Designing a minibinder for a Chitinophagaceae recombinase domain

A proline at the start of a helix, offering a rigid, nonpolar ring, is the landmark of this site on a resolvase/invertase-type recombinase catalytic domain-containing protein from Chitinophagaceae. The binder is a helical protein of 93 residues. All structures and effects described here are computed, and none has been confirmed by experiment.

Target sequence: MHRDQQLPDKKISMTDHIKRRAALLARCSSEANVCDQILKLKQAAAGNYHVDPDDIYGDQVGGGSAFSERAELSRLRANIENGSKQYDVVLATDPSRIARTPEGVQELVEWLEQKGVQLRFVQD

Starting binder: MDLFLRRMFRRFMRRIFGRDWMGQVALLRVLRGYGGNFEDFFENEEEVRRDFREFLRNSYFPEREVERQMRRLERFLREFGRFYREYRRRRRR

Predicted complex (target, then binder):
């Protein structure tokens, strides 16, 4: 009949309601727009995911130095690869924040899935 | 594998999905599940539709956007599928 009705029936009440952990991934050429992306991602995560300040990965320009758009993405990958951070999901506003091509985005999606991490996009 | 087919796949994908990268990513992800094998891909169109839809839903897309992308997928399956079948026919004979 309805899967949603079975889900409440199969809800594991003995399991703690441990919030899933999320990483927030943003990238933009301007600092103001990176901040806007992070705010949107925090709002989407509120009530659904646990996010620490160290779980925010924002690539920005200015502020002190120009750095590659991938510096923070590289830090995210490293933290997942070496196990220092364990995430259930990575949140981004849209695919263009992840890579320069759709193929690049798909490669990251696949890599994250191999690590047990889901990539989700928060569009409006 | 067949570089020409890959190039034409990307051309159809870009034309049909436009600058909406999410549809393109979903399509690429589904094709990856068949190892990039177009024959397997087209032999399993119902699974392709299901997997494509599930990927978009898991990405927090509103249902209207999911249905919009599904219509683009149908166009892709029809148009690139027609091209692919003709391409195979000419290569076999």
């Amino acid at each position: 009949m309805h899967r949603d009705q079975q889900l409440p029936d199969k809800k594991i009440s003995m399991t703690d309601h441990i919030k899933r952990r999320a990483a927030l991934l943003a990238r933009c050429s301007s600092e103001a727009n990176v901040c806007d992306q992070i705010l949107k991602l925090k709002q989407a995560a509120a009530g659904n995911y646990h996010v620490d300040p160290d779980d925010i990965y924002g690539d920005q320009v200015g502020g002190g130095s120009a750095f590659s758009e991938r510096a923070e993405l590289s830090r995210l990958r490293a933290n997942i690869e070496n196990g220092s951070k364990q995430y259930d999901v990575v949140l981004a506003t849209d695919p263009s924040r992840i890579a320069r091509t759709p193929e690049g985005v798909q490669e990251l999606v696949e890599w994250l899935e191999q690590k047990g991490v889901q990539l989700r996009f928060v569009q409006d | 594998m067949d570089l020409f087919l890959r190039r034409m796949f990307r051309r159809f994908m870009r034309r049909i999905f436009g600058r909406d990268w999410m549809g393109q990513v979903a399509l690429l992800r589904v094709l990856r599940g068949y190892g990039g094998n177009f024959e397997d891909f087209f032999e399993n169109e119902e699974e392709v539709r299901r997997d494509f839809r599930e990927f978009l839903r898991n990405s927090y897309f509103p249902e209207r956007e999911v249905e919009r992308q599904m219509r683009r997928l149908e166009r892709f399956l029809r148009e690139f599928g027609r091209f692919y079948r003709e391409y195979r026919r000419r290569r076999r004979r």

The landmark is the target's Pro102. In the starting model, the binder's second helix lies against it and the helix it begins, while the end of the binder's fourth helix and the following loop meet the target's strand around Arg120. Each mutant is made from, and compared with, the best design so far.

1. L31F makes no appreciable difference to the prediction. Neither leucine nor the larger phenylalanine keeps a contact with the target from this spot in the binder's second helix. Small shifts elsewhere, including loss of the salt bridge from binder Arg10 to target Glu103, have no net effect, and the starting design stays.

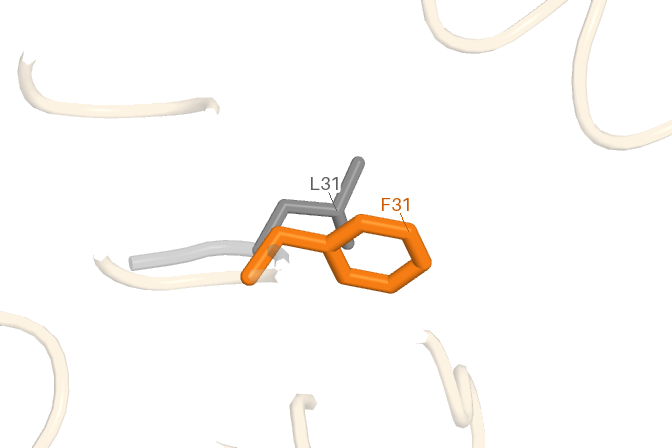
L31F, with no target residue near enough to draw; in close-ups the old side chain is gray, the new one orange and target residues blue. Dashes in these pictures mark polar contacts in a single prediction; the description keeps to bonds found in a majority of the models.

2. P62N is predicted to strengthen binding. Neither residue at this binder loop position touches the target consistently, but its neighbors rearrange: Tyr60 trades side-chain contacts with the target's Tyr49 and Arg120 for one with Gln123, and Phe61 settles against Arg120. Removing proline's backbone constraint may let the loop fit the strand better. P62N is carried forward.

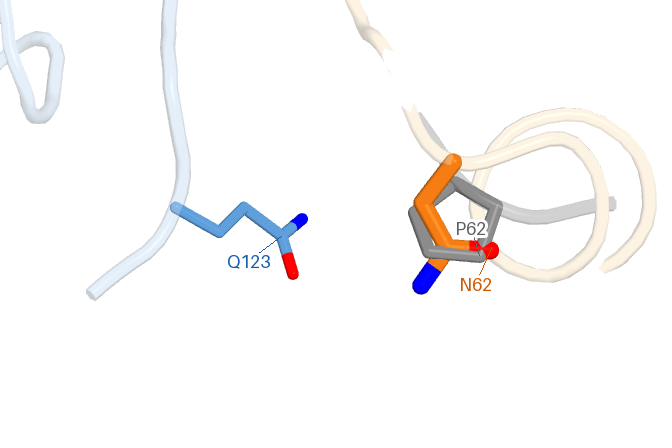
P62N beside target Gln123.

3. F55Y is predicted to weaken binding greatly. Phe55, in the binder's fourth helix, rests against the target's Val109, and with tyrosine the model cannot place the binder reliably. The only addition is a hydroxyl, which may lack room or a hydrogen-bond partner in these nonpolar surroundings.

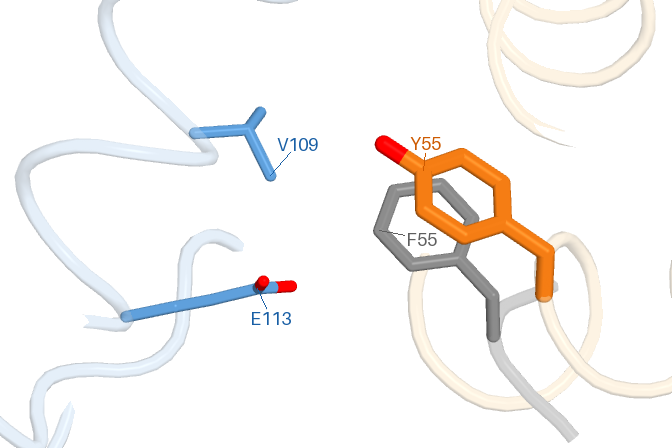
F55Y with target Val109 and Glu113.

4. R29N+R32L+F61V comes out far behind in the prediction, with no dependable binding arrangement. The two arginines of the binder's second helix had formed salt bridges with the target's Glu113 and Glu110, while Phe61 had covered target residues Arg120 to Val122. Charge pairing and aromatic surface disappear together, so their costs cannot be separated.

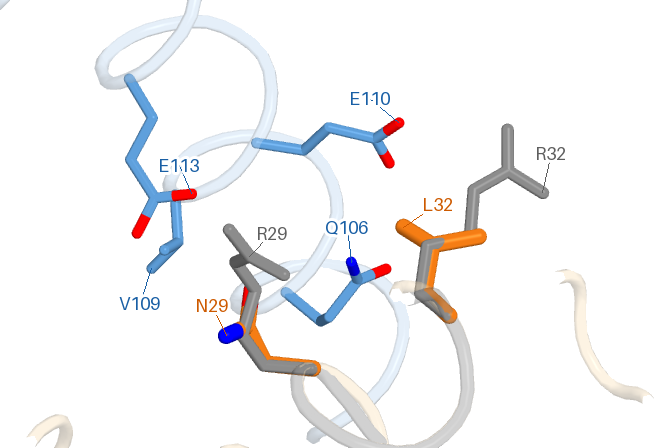
R32L and R29N, laid onto the earlier design's pose, with target Gln106, Val109, Glu110 and Glu113.

5. N58R leaves predicted binding about the same. Near the end of the binder's fourth helix, asparagine and arginine both make backbone hydrogen bonds with the target's Gln118 and Arg120. Bonds that use the main chain can survive a change of side chain, which probably explains the tolerance. Asn58 stays.

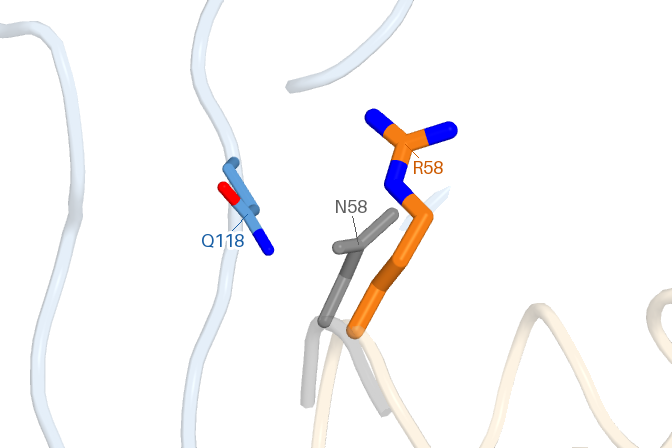
N58R beside target Gln118.

6. L28F+N58L+F61Y is predicted to bind far more weakly, and its position on the target becomes uncertain. Leu28, in the binder's second helix, had fitted against the target's Pro102, Glu103 and Gln106, while Asn58 and Phe61 had engaged the strand. A bulkier ring at 28 or a hydroxyl at 61 could disturb the fit, but no mutation is tested alone.

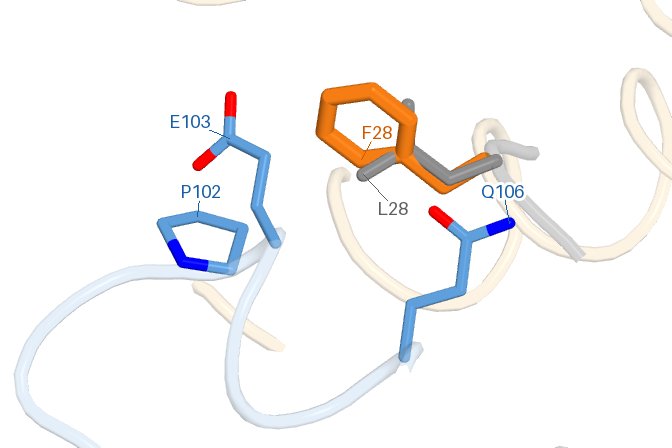
L28F with target Pro102, Glu103 and Gln106.

7. N62T comes out behind in the prediction, without a trustworthy placement. Asn62 has no lasting target contact to lose, so contacts do not explain the result. The binder loop may favor backbone angles that asparagine adopts more easily than either proline or branched threonine.

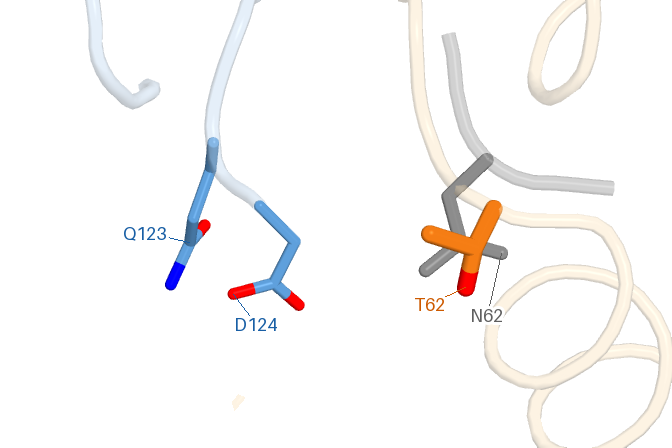
N62T near target Gln123 and Asp124.

8. W21H+R32Q+Y60P is predicted to diminish binding sharply, leaving no well-defined complex. Trp21, in the binder's second helix, had spread across the target's Pro95, Ser96, Ala99 to Pro102 and Val105. Histidine offers less surface, glutamine cannot replace Arg32's salt bridge to target Glu110, and proline could distort the backbone where Tyr60 bonded to target Arg120. Any of these may contribute.

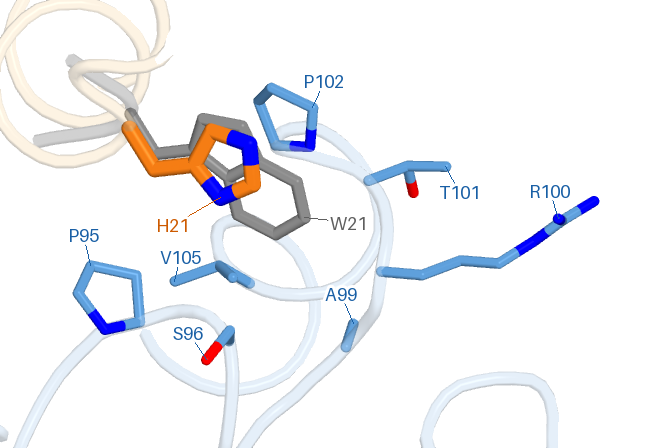
W21H with target Pro95, Ser96, Ala99 to Pro102 and Val105.

9. V25T falls far behind in the prediction, and the binder no longer docks convincingly. Val25, in its second helix, had nestled among the target's Pro102, Val105 and Gln106. Threonine has nearly the same shape but swaps a methyl for a hydroxyl, suggesting that a polar group is costly to bury here.

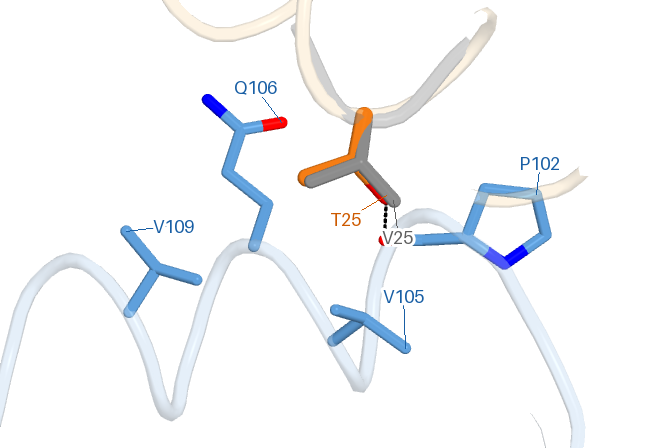
V25T with target Pro102, Val105, Gln106 and Val109.

10. E65V is predicted to boost binding greatly. Glu65, in the binder's fifth helix, only grazes the target's Gln123, whereas valine rests against Asp124. Removing a negative charge near that aspartate plausibly lets this end of the binder settle closer. Binder Phe61 gains a contact with target Leu91 and a main-chain hydrogen bond with Phe121, although Leu28 loses contact with the target's Pro102 and Glu103. E65V is carried forward.

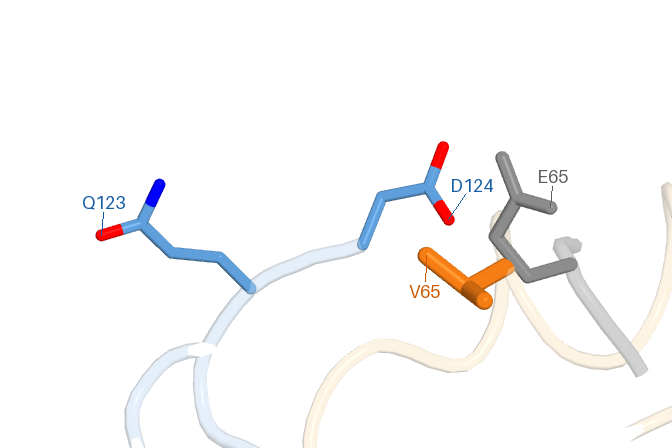
E65V with target Gln123 and Asp124.

11. M8I+L31F+R93Q comes out ahead in the prediction. The positions lie in the binder's first helix, second helix and tail, and none holds a target contact before or after, so the interface offers no explanation. L31F alone was neutral in the starting design, but that does not establish which mutation matters here. All three are carried forward.

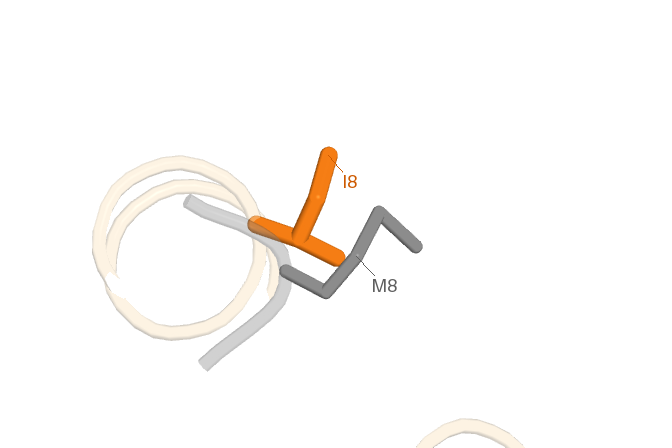
M8I, with no target residue near enough to draw.

12. W21S+M22R+N58D is predicted to weaken binding severely. Serine only brushes the target's Pro95, abandoning most of the surface Trp21 covered. Next door, Arg22 keeps methionine's contact with Pro95 and bonds to the backbone of target Asp124, but loses Phe121. Asp58 retains the backbone bonds to the strand, while binder Tyr60 loses its own. Lost nonpolar coverage is a likely cause, though not an isolated one.

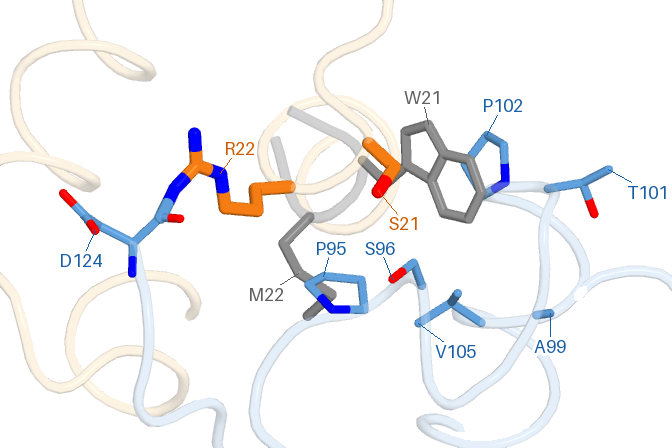
W21S and M22R with target Pro95, Ser96, Ala99, Thr101, Pro102, Val105 and Asp124.

13. With V25S, the binder is predicted to bind much more weakly. Serine keeps valine's contact with the target's Gln106 and even adds a hydrogen bond to the backbone of Pro102. Together with V25T, this suggests that the position needs nonpolar bulk, for which a new hydrogen bond is poor compensation.

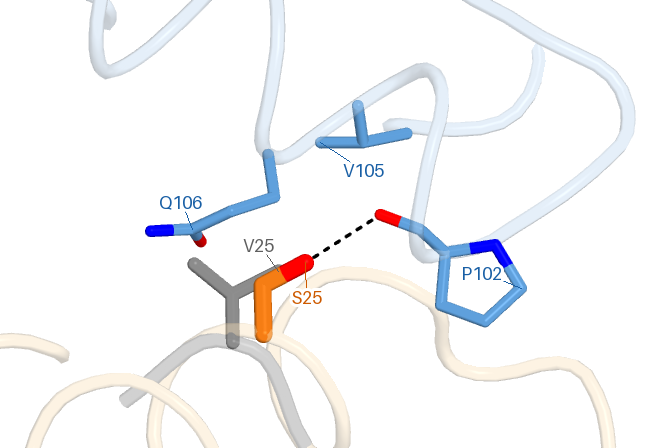
V25S with target Pro102, Val105 and Gln106.

14. R68K is predicted to diminish binding, although it preserves the charge. Arg68, in the binder's fifth helix, just reaches the target's Gln123, and lysine makes no persistent contact. Arginine's longer reach may help, but so faint a contact is only a partial explanation.

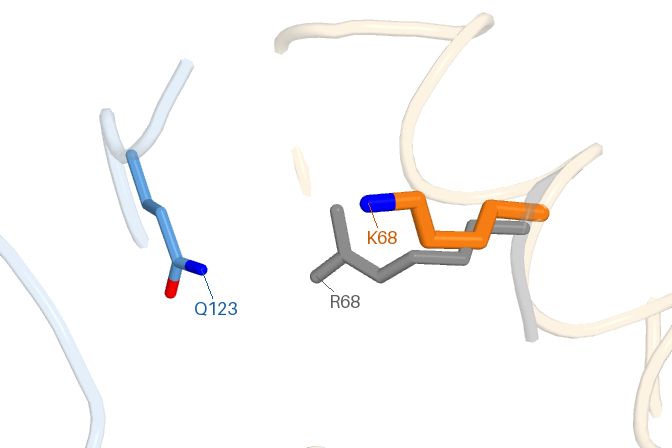
R68K near target Gln123.

15. W21M+N58R+F61I comes out behind in the prediction. Methionine still spans the tryptophan's patch on the target, and Arg58 gains a salt bridge with target Glu113. Ile61 keeps the main-chain bond to the target's Phe121 and the contact with Val122, but no longer lies against Leu91, Arg120 or Phe121. Since N58R was neutral earlier, losing one or both aromatic side chains is the likelier cause.

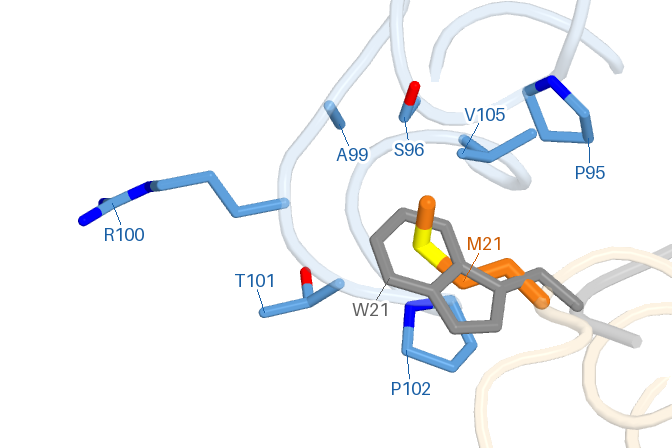
W21M with target Pro95, Ser96, Ala99 to Pro102 and Val105.

16. F55L has little effect on predicted binding. Leucine gives up phenylalanine's contact with the target's Val109, so that contact appears dispensable. The earlier result with tyrosine therefore more likely reflects an unwelcome hydroxyl than a strict need for phenylalanine. Phe55 stays.

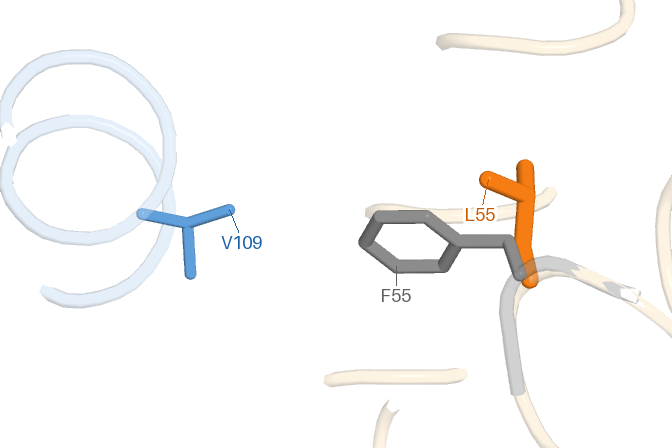
F55L beside target Val109.

17. S59A+Y60F+R68H is predicted to bind far more weakly. Ala59, closing the binder's fourth helix, preserves serine's main-chain bond to the target's Phe121. Phe60 still touches Phe121 but loses tyrosine's backbone bond to target Arg120 and its contact with Gln123, which His68 also fails to reach. Binder Val65 parts from target Asp124, so this whole edge seems to loosen, with no single mutation identifiable as the cause.

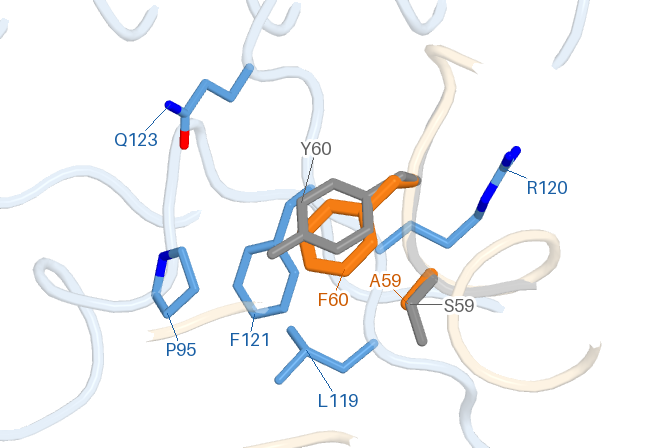
Y60F and S59A with target Pro95, Leu119, Arg120, Phe121 and Gln123.

18. W21N is predicted to weaken binding. Asparagine only skims the target's Pro95, where tryptophan also covered Ser96 and Arg100 to Pro102. As a single mutation, it gives the clearest evidence that this patch favors a large, mostly nonpolar side chain.

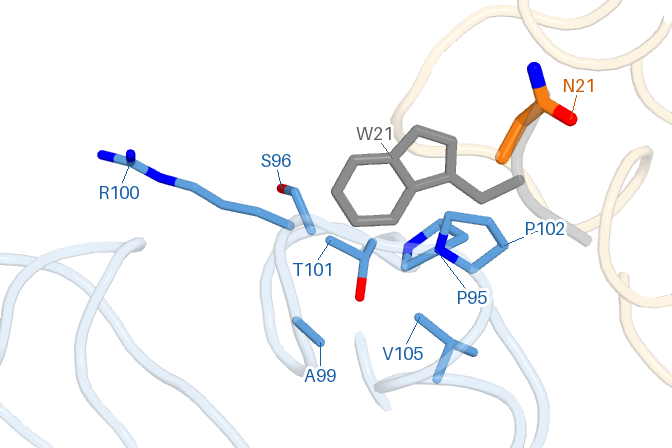
W21N with target Pro95, Ser96, Ala99 to Pro102 and Val105.

19. V65I comes out level in the prediction. Isoleucine keeps valine's contact with the target's Asp124 and adds one with Gln123, to no evident benefit. Either branched, uncharged side chain seems to serve, and Val65 stays.

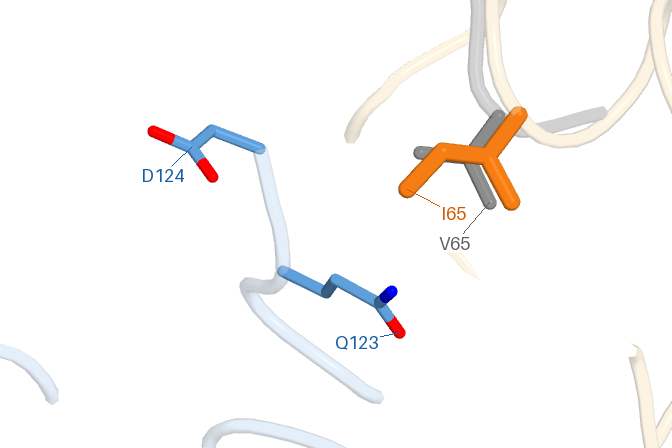
V65I with target Gln123 and Asp124.

The best design overall is mutant 11, which carries M8I+L31F+P62N+E65V+R93Q. It comes out far ahead of the starting design in the prediction, and its interface is modelled with confidence.

Final binder: MDLFLRRIFRRFMRRIFGRDWMGQVALLRVFRGYGGNFEDFFENEEEVRRDFREFLRNSYFNERVVERQMRRLERFLREFGRFYREYRRRRRQ

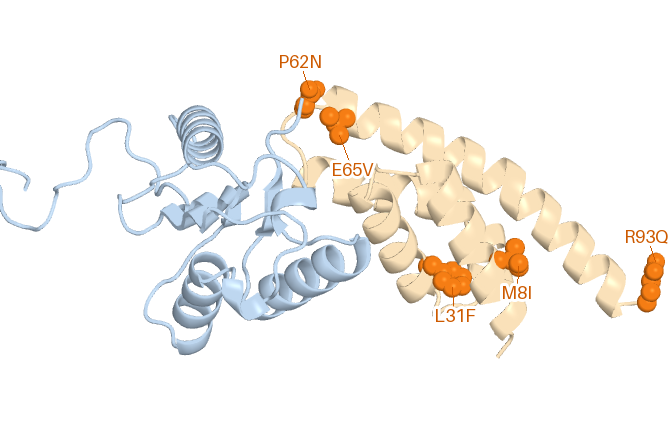
The final complex, with the target pale blue, the binder pale orange and side chains that differ from the start as orange spheres.

The predictions favor a binder that covers the target's surface from Pro95 to Gln106 with nonpolar side chains. Binder position 21 prefers a broad ring such as tryptophan, and position 25 prefers valine over similar-sized or smaller polar residues. Met22 extends this coverage to the target's Phe121. Alongside, binder Arg14, Arg32 and Arg29 pair with the target's Glu103, Glu110 and Glu113, although their individual worth is untested.

Along the target's strand, the predictions favor backbone hydrogen bonds from binder residues 58 to 61, with some freedom of side chain at 58. Tyr60 and Phe61 are best retained, though they were changed only in combinations. Near the target's Gln123 and Asp124, the favored binder residues are asparagine at 62, valine or isoleucine at 65 and arginine at 68. The changes to avoid are a hydroxyl at 25 or 55, a small polar residue at 21, proline or threonine at 62, and a negative charge at 65 facing the target's Asp124.